Minibinder variants against a DUF1543 domain-containing protein

A phenylalanine on a strand of the target, a DUF1543 domain-containing protein from Bdellovibrionota, lay among side chains from the strands and helix of a 63-residue minibinder. The binder's first and third strands each paired with a target strand. Every structure and binding effect here came from computation, not measurement.

Target: MLKLYNVHCGFYDKTVTGGLFEGHTNILVVADSFADAKNKIKGKSEFKRLKMHIDGIQEIDTVDGYAISLKEQPALANTTVLKRQKYGSTKAETLTFKD

Starting binder: GEYEFYVSFDPELGEITIYVYKDGRLIYQFDFEPLSENAQSESEGEIREVAERIAKAFFKALR

In silico complex, binder last:
């Protein structure tokens, strides 16, 4: 049975952060167990390239009285969608890269 | 594919956030916290340099 996992990852690669910052990210993954979720995250190229480590794994099954269910959408296979509302005083800049 | 990176920072906390988009969809959010008060007080230029290095590393990793 496939489940939704939130994998909290950290990294501290001085070639990337300059030694001044530590980085964290939450990566959502669909997996059939905690072990499967861990293996999937460790297999990601960005996890390897940034020399990430896993800080924690959470299975997300219920939120605010709603059960979480998964519906497969093969057209979105390489996309994890996060939506965000910005708050506060922030400066922002866009960097664009193309293949 | 086309990648866009939105880089923002919180001047009060000295934190950097990088939003990674592919084809108009947000696929990653990375948060960076300074390791010390010295890092927090670094110039905006160094924060920008860190963000650019991270963005380049992600572009390479996501291809």
């Amino acid at each position: 049975m496939l489940k939704l996992y939130n994998v909290h990852c950290g990294f501290y690669d001085k070639t990337v952060t300059g030694g001044l910052f530590e980085g964290h990210t939450n990566i959502l993954v669909v997996a059939d167990s905690f072990a499967d979720a861990k293996n999937k995250i460790k297999g990601k190229s960005e996890f390897k390239r940034l020399k990430m480590h896993i800080d924690g794994i959470q299975e997300i099954d219920t939120v605010d009285g709603y059960a979480i269910s998964l519906k497969e959408q093969p057209a979105l296979a390489n996309t994890t969608v996060l939506k965000r509302q910005k708050y506060g005083s922030t400066k922002a800049e866009t960097l664009t890269f193309k293949d | 594919g086309e990648y866009e990176f939105y880089v923002s920072f919180d001047p009060e906390l000295g934190e950097i956030t990088i939003y990674v988009y592919k084809d108009g969809r947000l696929i990653y959010q990375f948060d960076f916290e300074p390791l010390s008060e010295n890092a927090q007080s670094e110039s905006e230029g160094e924060i920008r340099e860190v963000a650019e290095r991270i963005a380049k590393a992600f572009f390479k990793a996501l291809r």

Each variant was built on and compared with the reference, the best design up to that point. Changed residues were always the binder's, and their contact partners the target's.

The first variant put threonine in place of Glu4, histidine in place of Tyr6 and glutamate in place of Ser8, first-strand residues that had only brushed the target. It ranked higher and became the reference. His6 hydrogen-bonded to Arg84 and Thr94, and Glu8 formed a salt bridge with Arg84. Giving this target arginine polar partners probably helped.

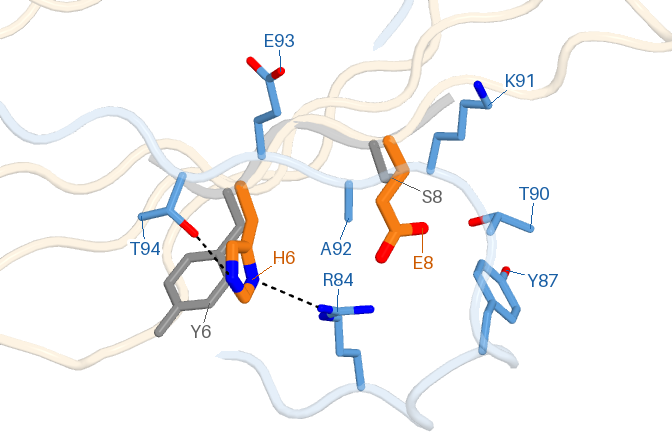
Glu8 and His6 (orange) in place of Ser8 and Tyr6 (gray), near target Arg84 and Thr94 (blue). In every panel, a dashed line is a polar contact in that particular model; only those that persist from model to model count as bonds in the text.

Serine in place of Gly1, whose backbone bonded to Asp99, came with isoleucine in place of Ala57, a helix residue against Val16. The pair was a predicted gain and was carried forward. Both contacts persisted, and binder Phe30 now reached target Leu50, perhaps reflecting snugger hydrophobic packing.

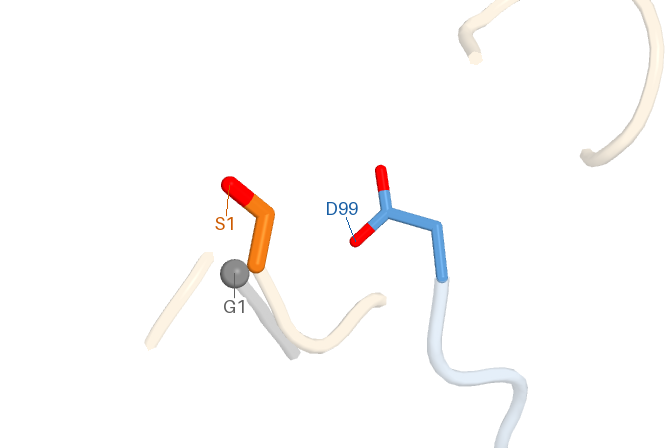
Serine in place of Gly1, beside target Asp99.

Glycine in place of Phe9, which lay against Lys91, was combined with asparagine in place of Arg25, which rested on Val81. This variant ranked level with the reference, which stayed. Gly9 kept the backbone bond to Lys91 and Asn25 still met Val81, so neither large side chain appeared essential.

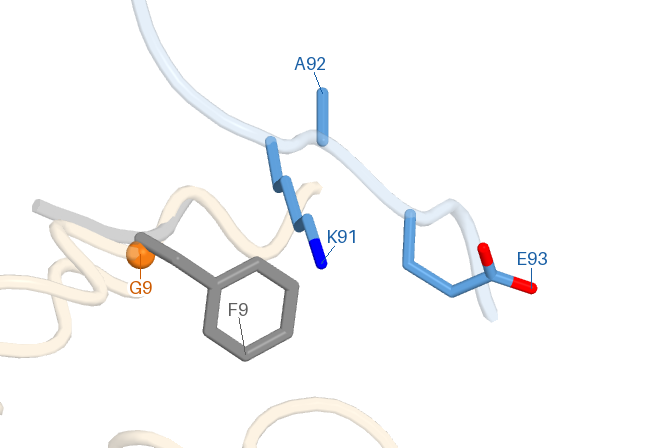
Glycine in place of Phe9, by target Lys91, Ala92 and Glu93.

Another variant had aspartate in place of Tyr21, leucine in place of Tyr28 and isoleucine in place of Phe30. Tyr21 had hydrogen-bonded to Arg84, Tyr28 had met Ile27 and Glu46, and Phe30 had covered Phe11, Thr25, Leu50 and Met52. It scored far below the reference. Asp21 formed a salt bridge with Arg84, but Leu28 made little contact and Ile30 kept only Phe11. The smaller side chains probably left this largely hydrophobic patch underfilled.

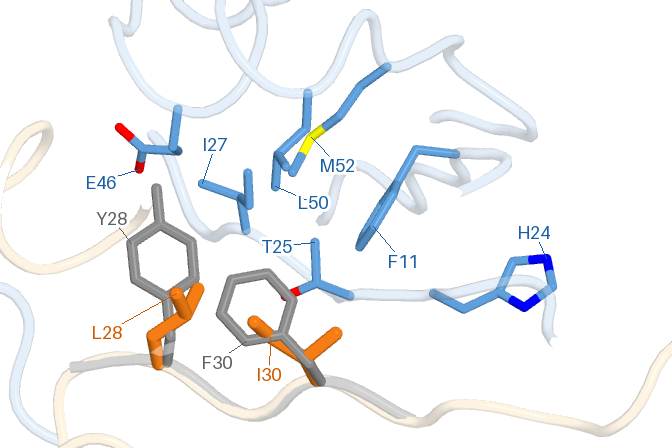
Isoleucine in place of Phe30 and leucine in place of Tyr28, near target Phe11, Ile27 and Leu50.

Phenylalanine in place of Tyr19, which rested on Arg84, came with isoleucine in place of both Leu35 and Phe58. Leu35 had lain along Leu20 to Glu22, and Phe58 against Phe11, Val16 and Leu50. The result was computed to be neutral and was set aside. Phe19 and Ile35 made similar contacts while Ile58 retained only Leu50, suggesting some tolerance for hydrophobic swaps.

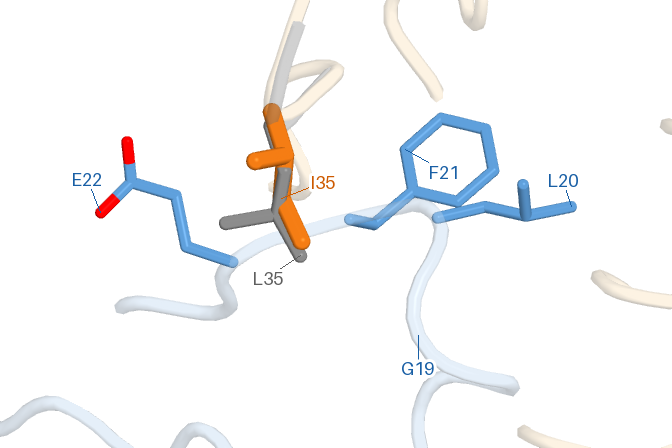
Isoleucine in place of Leu35, along target Gly19 to Glu22.

Tyrosine in place of Glu8, the salt-bridge partner of Arg84, was tried with lysine in place of Arg53 and glutamine in place of Lys60, helix residues that grazed the target. The ranking hardly moved, and the reference stood. Tyr8 hydrogen-bonded to Arg84 and lay against Tyr87, Thr90 and Ala92, which may have offset the lost charge pair.

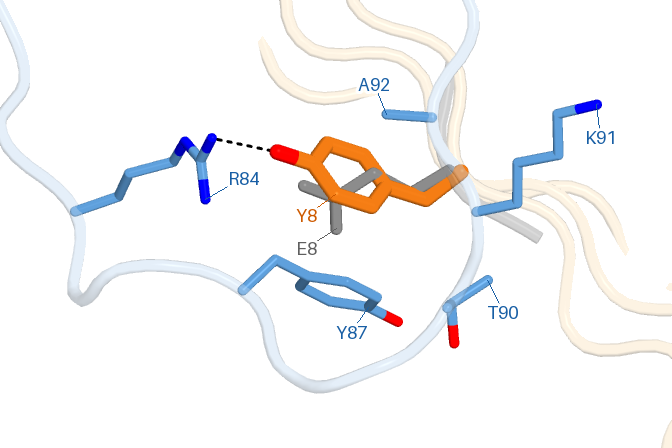
Tyrosine in place of Glu8, among target Arg84, Tyr87, Thr90 and Ala92.

Asparagine in place of Glu2, which met Thr96 and paired with Lys98, accompanied aspartate in place of Phe59, which covered Phe97, Lys98 and Asp99. The variant was predicted to bind more weakly. Asn2 had no lasting contact and Asp59 only skimmed Lys98, so the hold on the target's C-terminus probably loosened.

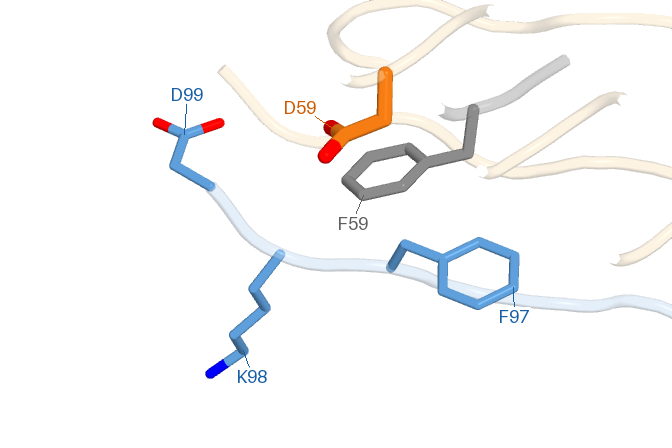
Aspartate in place of Phe59, near target Phe97, Lys98 and Asp99.

On the helix, one variant had lysine in place of Ala51, methionine in place of Glu52 and histidine in place of Phe59. Ala51 had grazed Leu95, Glu52 had pressed on it, and Phe59 had covered the target's C-terminus. This was a large predicted loss. Lys51 formed a salt bridge with Glu93, Met52 stayed on Leu95, and His59 met Phe97 and hydrogen-bonded to Asp99. These contacts did not explain the drop, though a smaller, more polar ring may have suited Phe97 less.

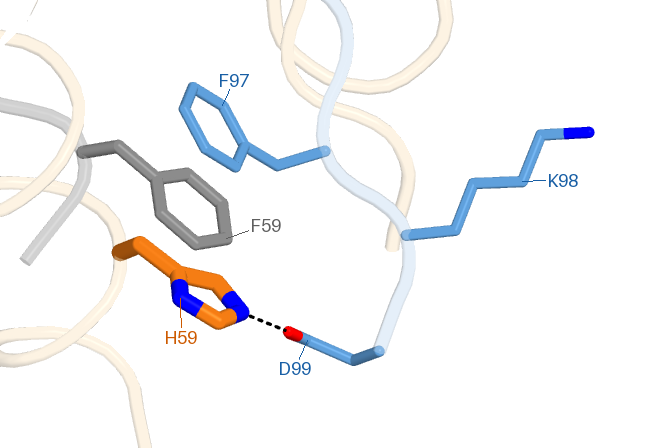
Histidine in place of Phe59, by target Phe97 and Asp99.

Glutamate in place of Ile16 and aspartate in place of Ala39 altered residues touching Phe21 and Leu20, respectively. With them came alanine in place of Asp31, whose backbone paired with His24. The set was computed to be unfavorable. Ala31 kept its pairing, but both new acids lost contact, probably because charge suited those hydrophobic target residues poorly.

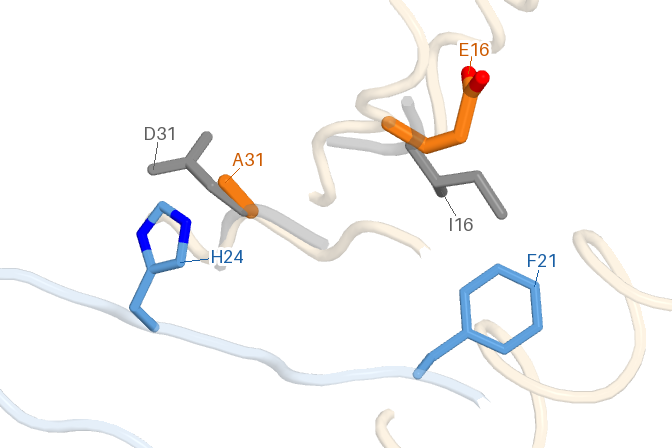
Alanine in place of Asp31 and glutamate in place of Ile16, with target His24 and Phe21.

Phenylalanine in place of Ser1, backbone-bonded to Asp99, was paired with threonine in place of Leu26, which bonded to the Leu82 backbone and lay along Leu82 to Arg84. The variant ranked lower. Phe1 kept its bond, but Thr26 lost its hold, and target Arg84 parted from binder Glu8, Tyr19 and Tyr21. Leu26 may have helped position that stretch of the target.

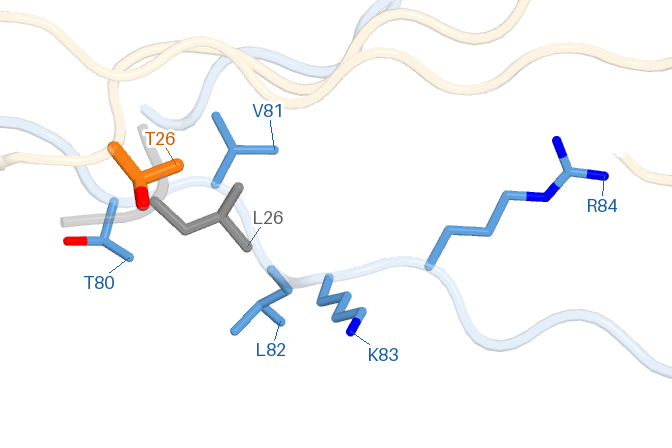
Threonine in place of Leu26, near target Thr80 to Arg84.

Isoleucine in place of Val50, which touched Phe21, came with valine in place of Phe59, the cover for Phe97 to Asp99. The outcome was a predicted loss. Ile50 still met Phe21, whereas Val59 reached only Phe97 and was probably too short to replace the ring.

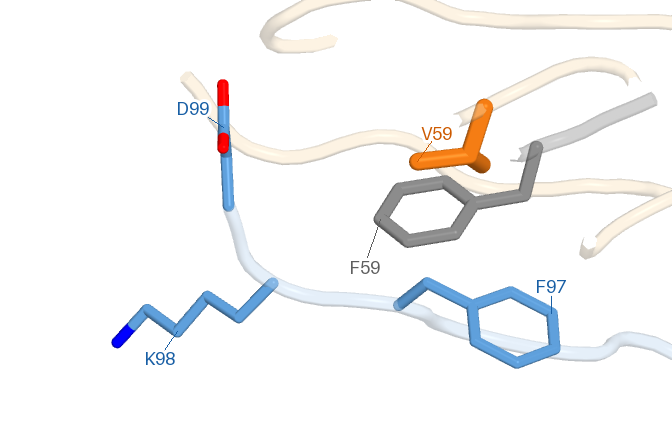
Valine in place of Phe59, by target Phe97, Lys98 and Asp99.

Isoleucine in place of Val7, backbone-paired with Glu93, was combined with aspartate in place of Pro11, which had no stable contact, and phenylalanine in place of Tyr19, which rested on Arg84. This variant scored far above the reference and replaced it. Ile7 added packing against Leu95, Asp11 grazed Lys91, and Phe19 stayed on Arg84. Binder Glu46 and Ile47 also closed on target Phe21. Fuller hydrophobic packing was a plausible cause, though no change was tested alone.

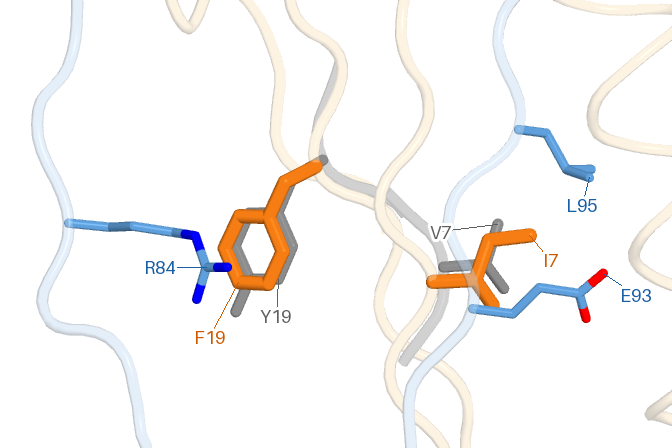
Isoleucine in place of Val7 and phenylalanine in place of Tyr19, with target Arg84, Glu93 and Leu95.

Serine in place of Tyr21, hydrogen-bonded to Arg84, came with tyrosine in place of Leu26, which lay along Leu82 to Arg84. The pair was predicted to bind much more weakly. Ser21 lost contact, and Tyr26 only brushed Thr80 and Val81. Serine was probably too short to reach Arg84, and tyrosine may have fitted the leucine's site poorly.

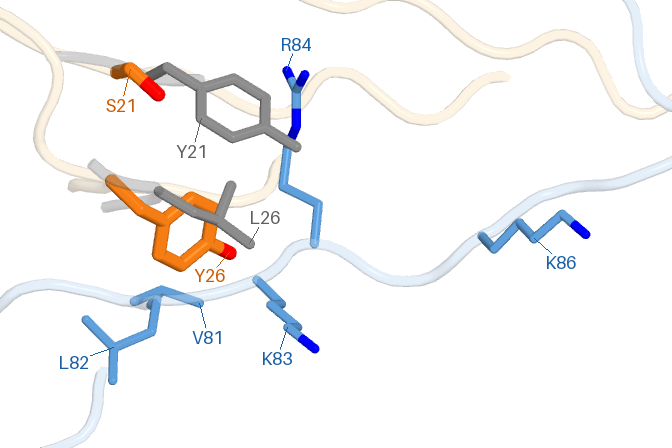
Tyrosine in place of Leu26 and serine in place of Tyr21, near target Leu82 to Arg84.

A further variant had glutamine in place of Glu2, arginine in place of Glu44 and tyrosine in place of Phe59. Glu2 had touched Thr96 and Lys98, Glu44 had paired with Lys91, and Phe59 had covered Phe97 to Asp99. It scored about the same and was not kept. Gln2 retained Thr96, and Arg44 brought like charge near Lys91. Tyr59 preserved the ring's packing and hydrogen-bonded to the Lys98 backbone, possibly compensating.

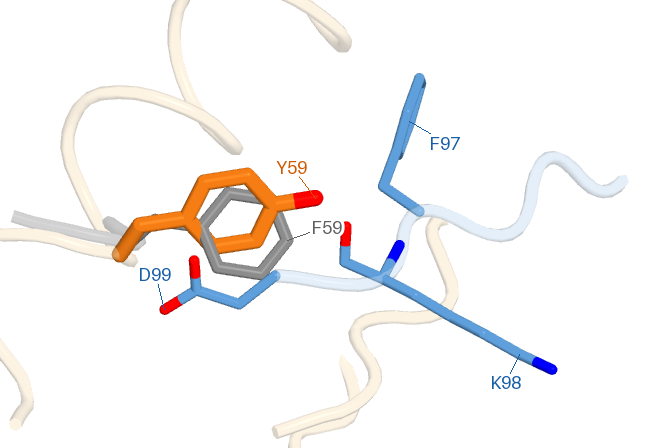
Tyrosine in place of Phe59, against target Phe97, Lys98 and Asp99.

Tyrosine in place of Leu35 and histidine in place of Ala39, both touching Leu20, came with tyrosine in place of Glu52, which now lay on Phe97. The combination was computed to be strongly unfavorable. Tyr35 kept the old contacts and Tyr52 shifted to Glu93 and Leu95, but His39 lost Leu20. Binder Glu46 also left target Leu20, so the added bulk may have disturbed packing there.

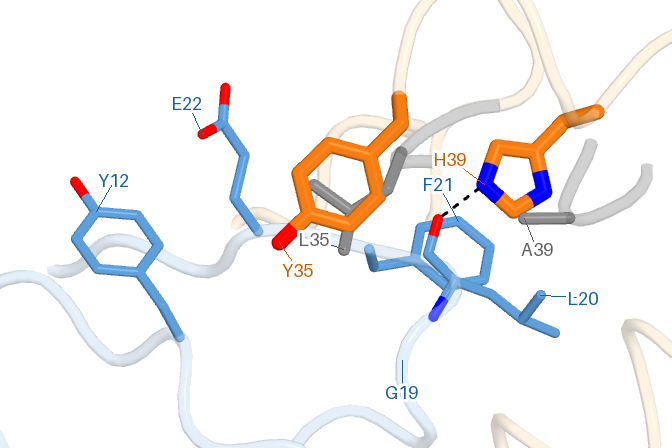
Tyrosine in place of Leu35 and histidine in place of Ala39, near target Leu20 and Phe21.

Leucine in place of Glu46, which lay on Leu20 and Phe21, was joined by lysine in place of Arg53, which touched Val16 and hydrogen-bonded to its backbone, and histidine in place of Arg63, which lacked a stable partner. The variant ranked lower. Leu46 and Lys53 kept their packing, but the hydrogen bond vanished. That may have mattered, although Lys53 had been tolerated before this bond appeared in the reference.

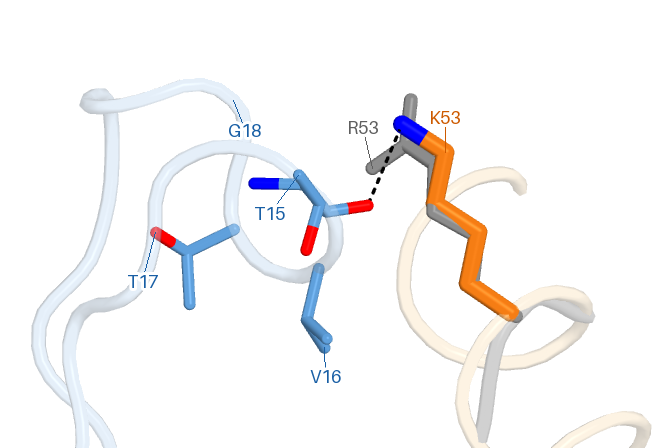
Lysine in place of Arg53, beside target Thr15 to Gly18.

Phenylalanine in place of Leu26, isoleucine in place of Glu33 and glutamine in place of Ile57 altered residues lying along Leu82 to Arg84, backbone-paired with Glu22, and resting on Arg49 and Leu50, respectively. A large predicted loss followed. Phe26 kept its contacts and Ile33 its pairing, but Gln57 only skimmed the target, and binder Phe30 left target Leu50. A polar side chain probably suited that hydrophobic patch poorly.

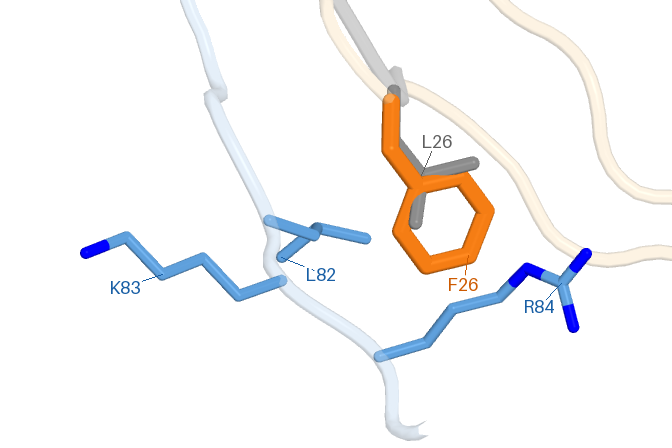
Phenylalanine in place of Leu26, along target Leu82, Lys83 and Arg84.

Isoleucine in place of Glu2, which touched Thr96 and Lys98, came with leucine in place of Tyr3, backbone-paired with Phe97, and arginine in place of Ala51, which grazed Leu95 and Phe97. The variant ranked far lower. Ile2 made little contact, Leu3 kept its pairing, and Arg51 formed a salt bridge with Glu93. Binder Glu46 left target Leu20 and Phe21, suggesting that a long side chain at binder position 51 might have displaced the helix.

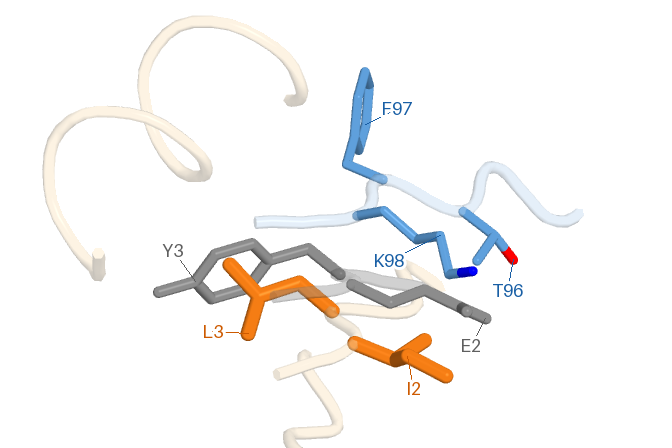
Leucine in place of Tyr3 and isoleucine in place of Glu2, by target Thr96 to Lys98.

Proline in place of Glu44, the partner of Lys91, and proline in place of Ile57, which rested on Arg49 and Leu50, came with methionine in place of Phe59, the cover for Phe97 to Asp99. This variant scored far below the reference. The salt bridge disappeared, Pro57 made only glancing contact, and Met59 kept just Phe97. Proline cannot donate a backbone hydrogen bond and probably strained the helix.

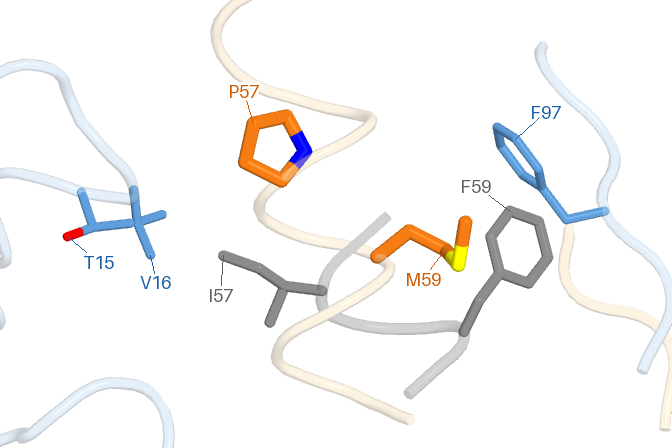
Methionine in place of Phe59 and proline in place of Ile57, near target Phe97, Thr15 and Val16, with the old binder laid onto the new pose.

The best design carried Ser1, Thr4, His6, Ile7, Glu8, Asp11, Phe19 and Ile57. It ranked far higher than the start, with a confidently predicted interface.

Final binder: SEYTFHIEFDDELGEITIFVYKDGRLIYQFDFEPLSENAQSESEGEIREVAERIAKIFFKALR

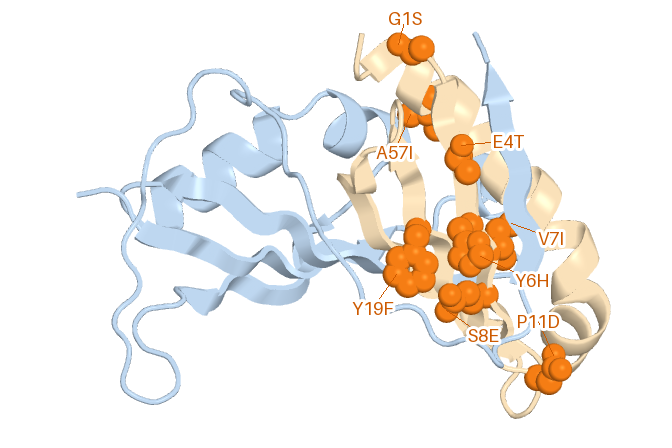
The final complex, with the target pale blue, the binder pale orange and the changed side chains as orange spheres.

The predictions favored a binder that paired its strands with target Lys91 to Phe97 and Leu20 to His24, then covered the nearby hydrophobic side chains. Target Phe21 was enclosed by binder Ile16, Phe32, Leu35, Ile47 and Val50. Target Leu95 suited isoleucine at binder position 7, and the patch around target Phe11, Ile27 and Leu50 suited binder Tyr28, Phe30 and Ile57. The target's C-terminus favored phenylalanine or tyrosine at binder position 59. Target Arg84 was best served by hydrogen-bonding side chains at binder positions 6, 8 and 21, with leucine at 26.

Since changes came in groups, the warnings were tentative. The predictions disfavored acids facing target Leu20 and Phe21, smaller side chains at binder positions 21, 28, 30 and 59, replacement of binder Leu26, long basic residues at binder position 51, and prolines in the helix. A new salt bridge did not rescue variants that gave up packing.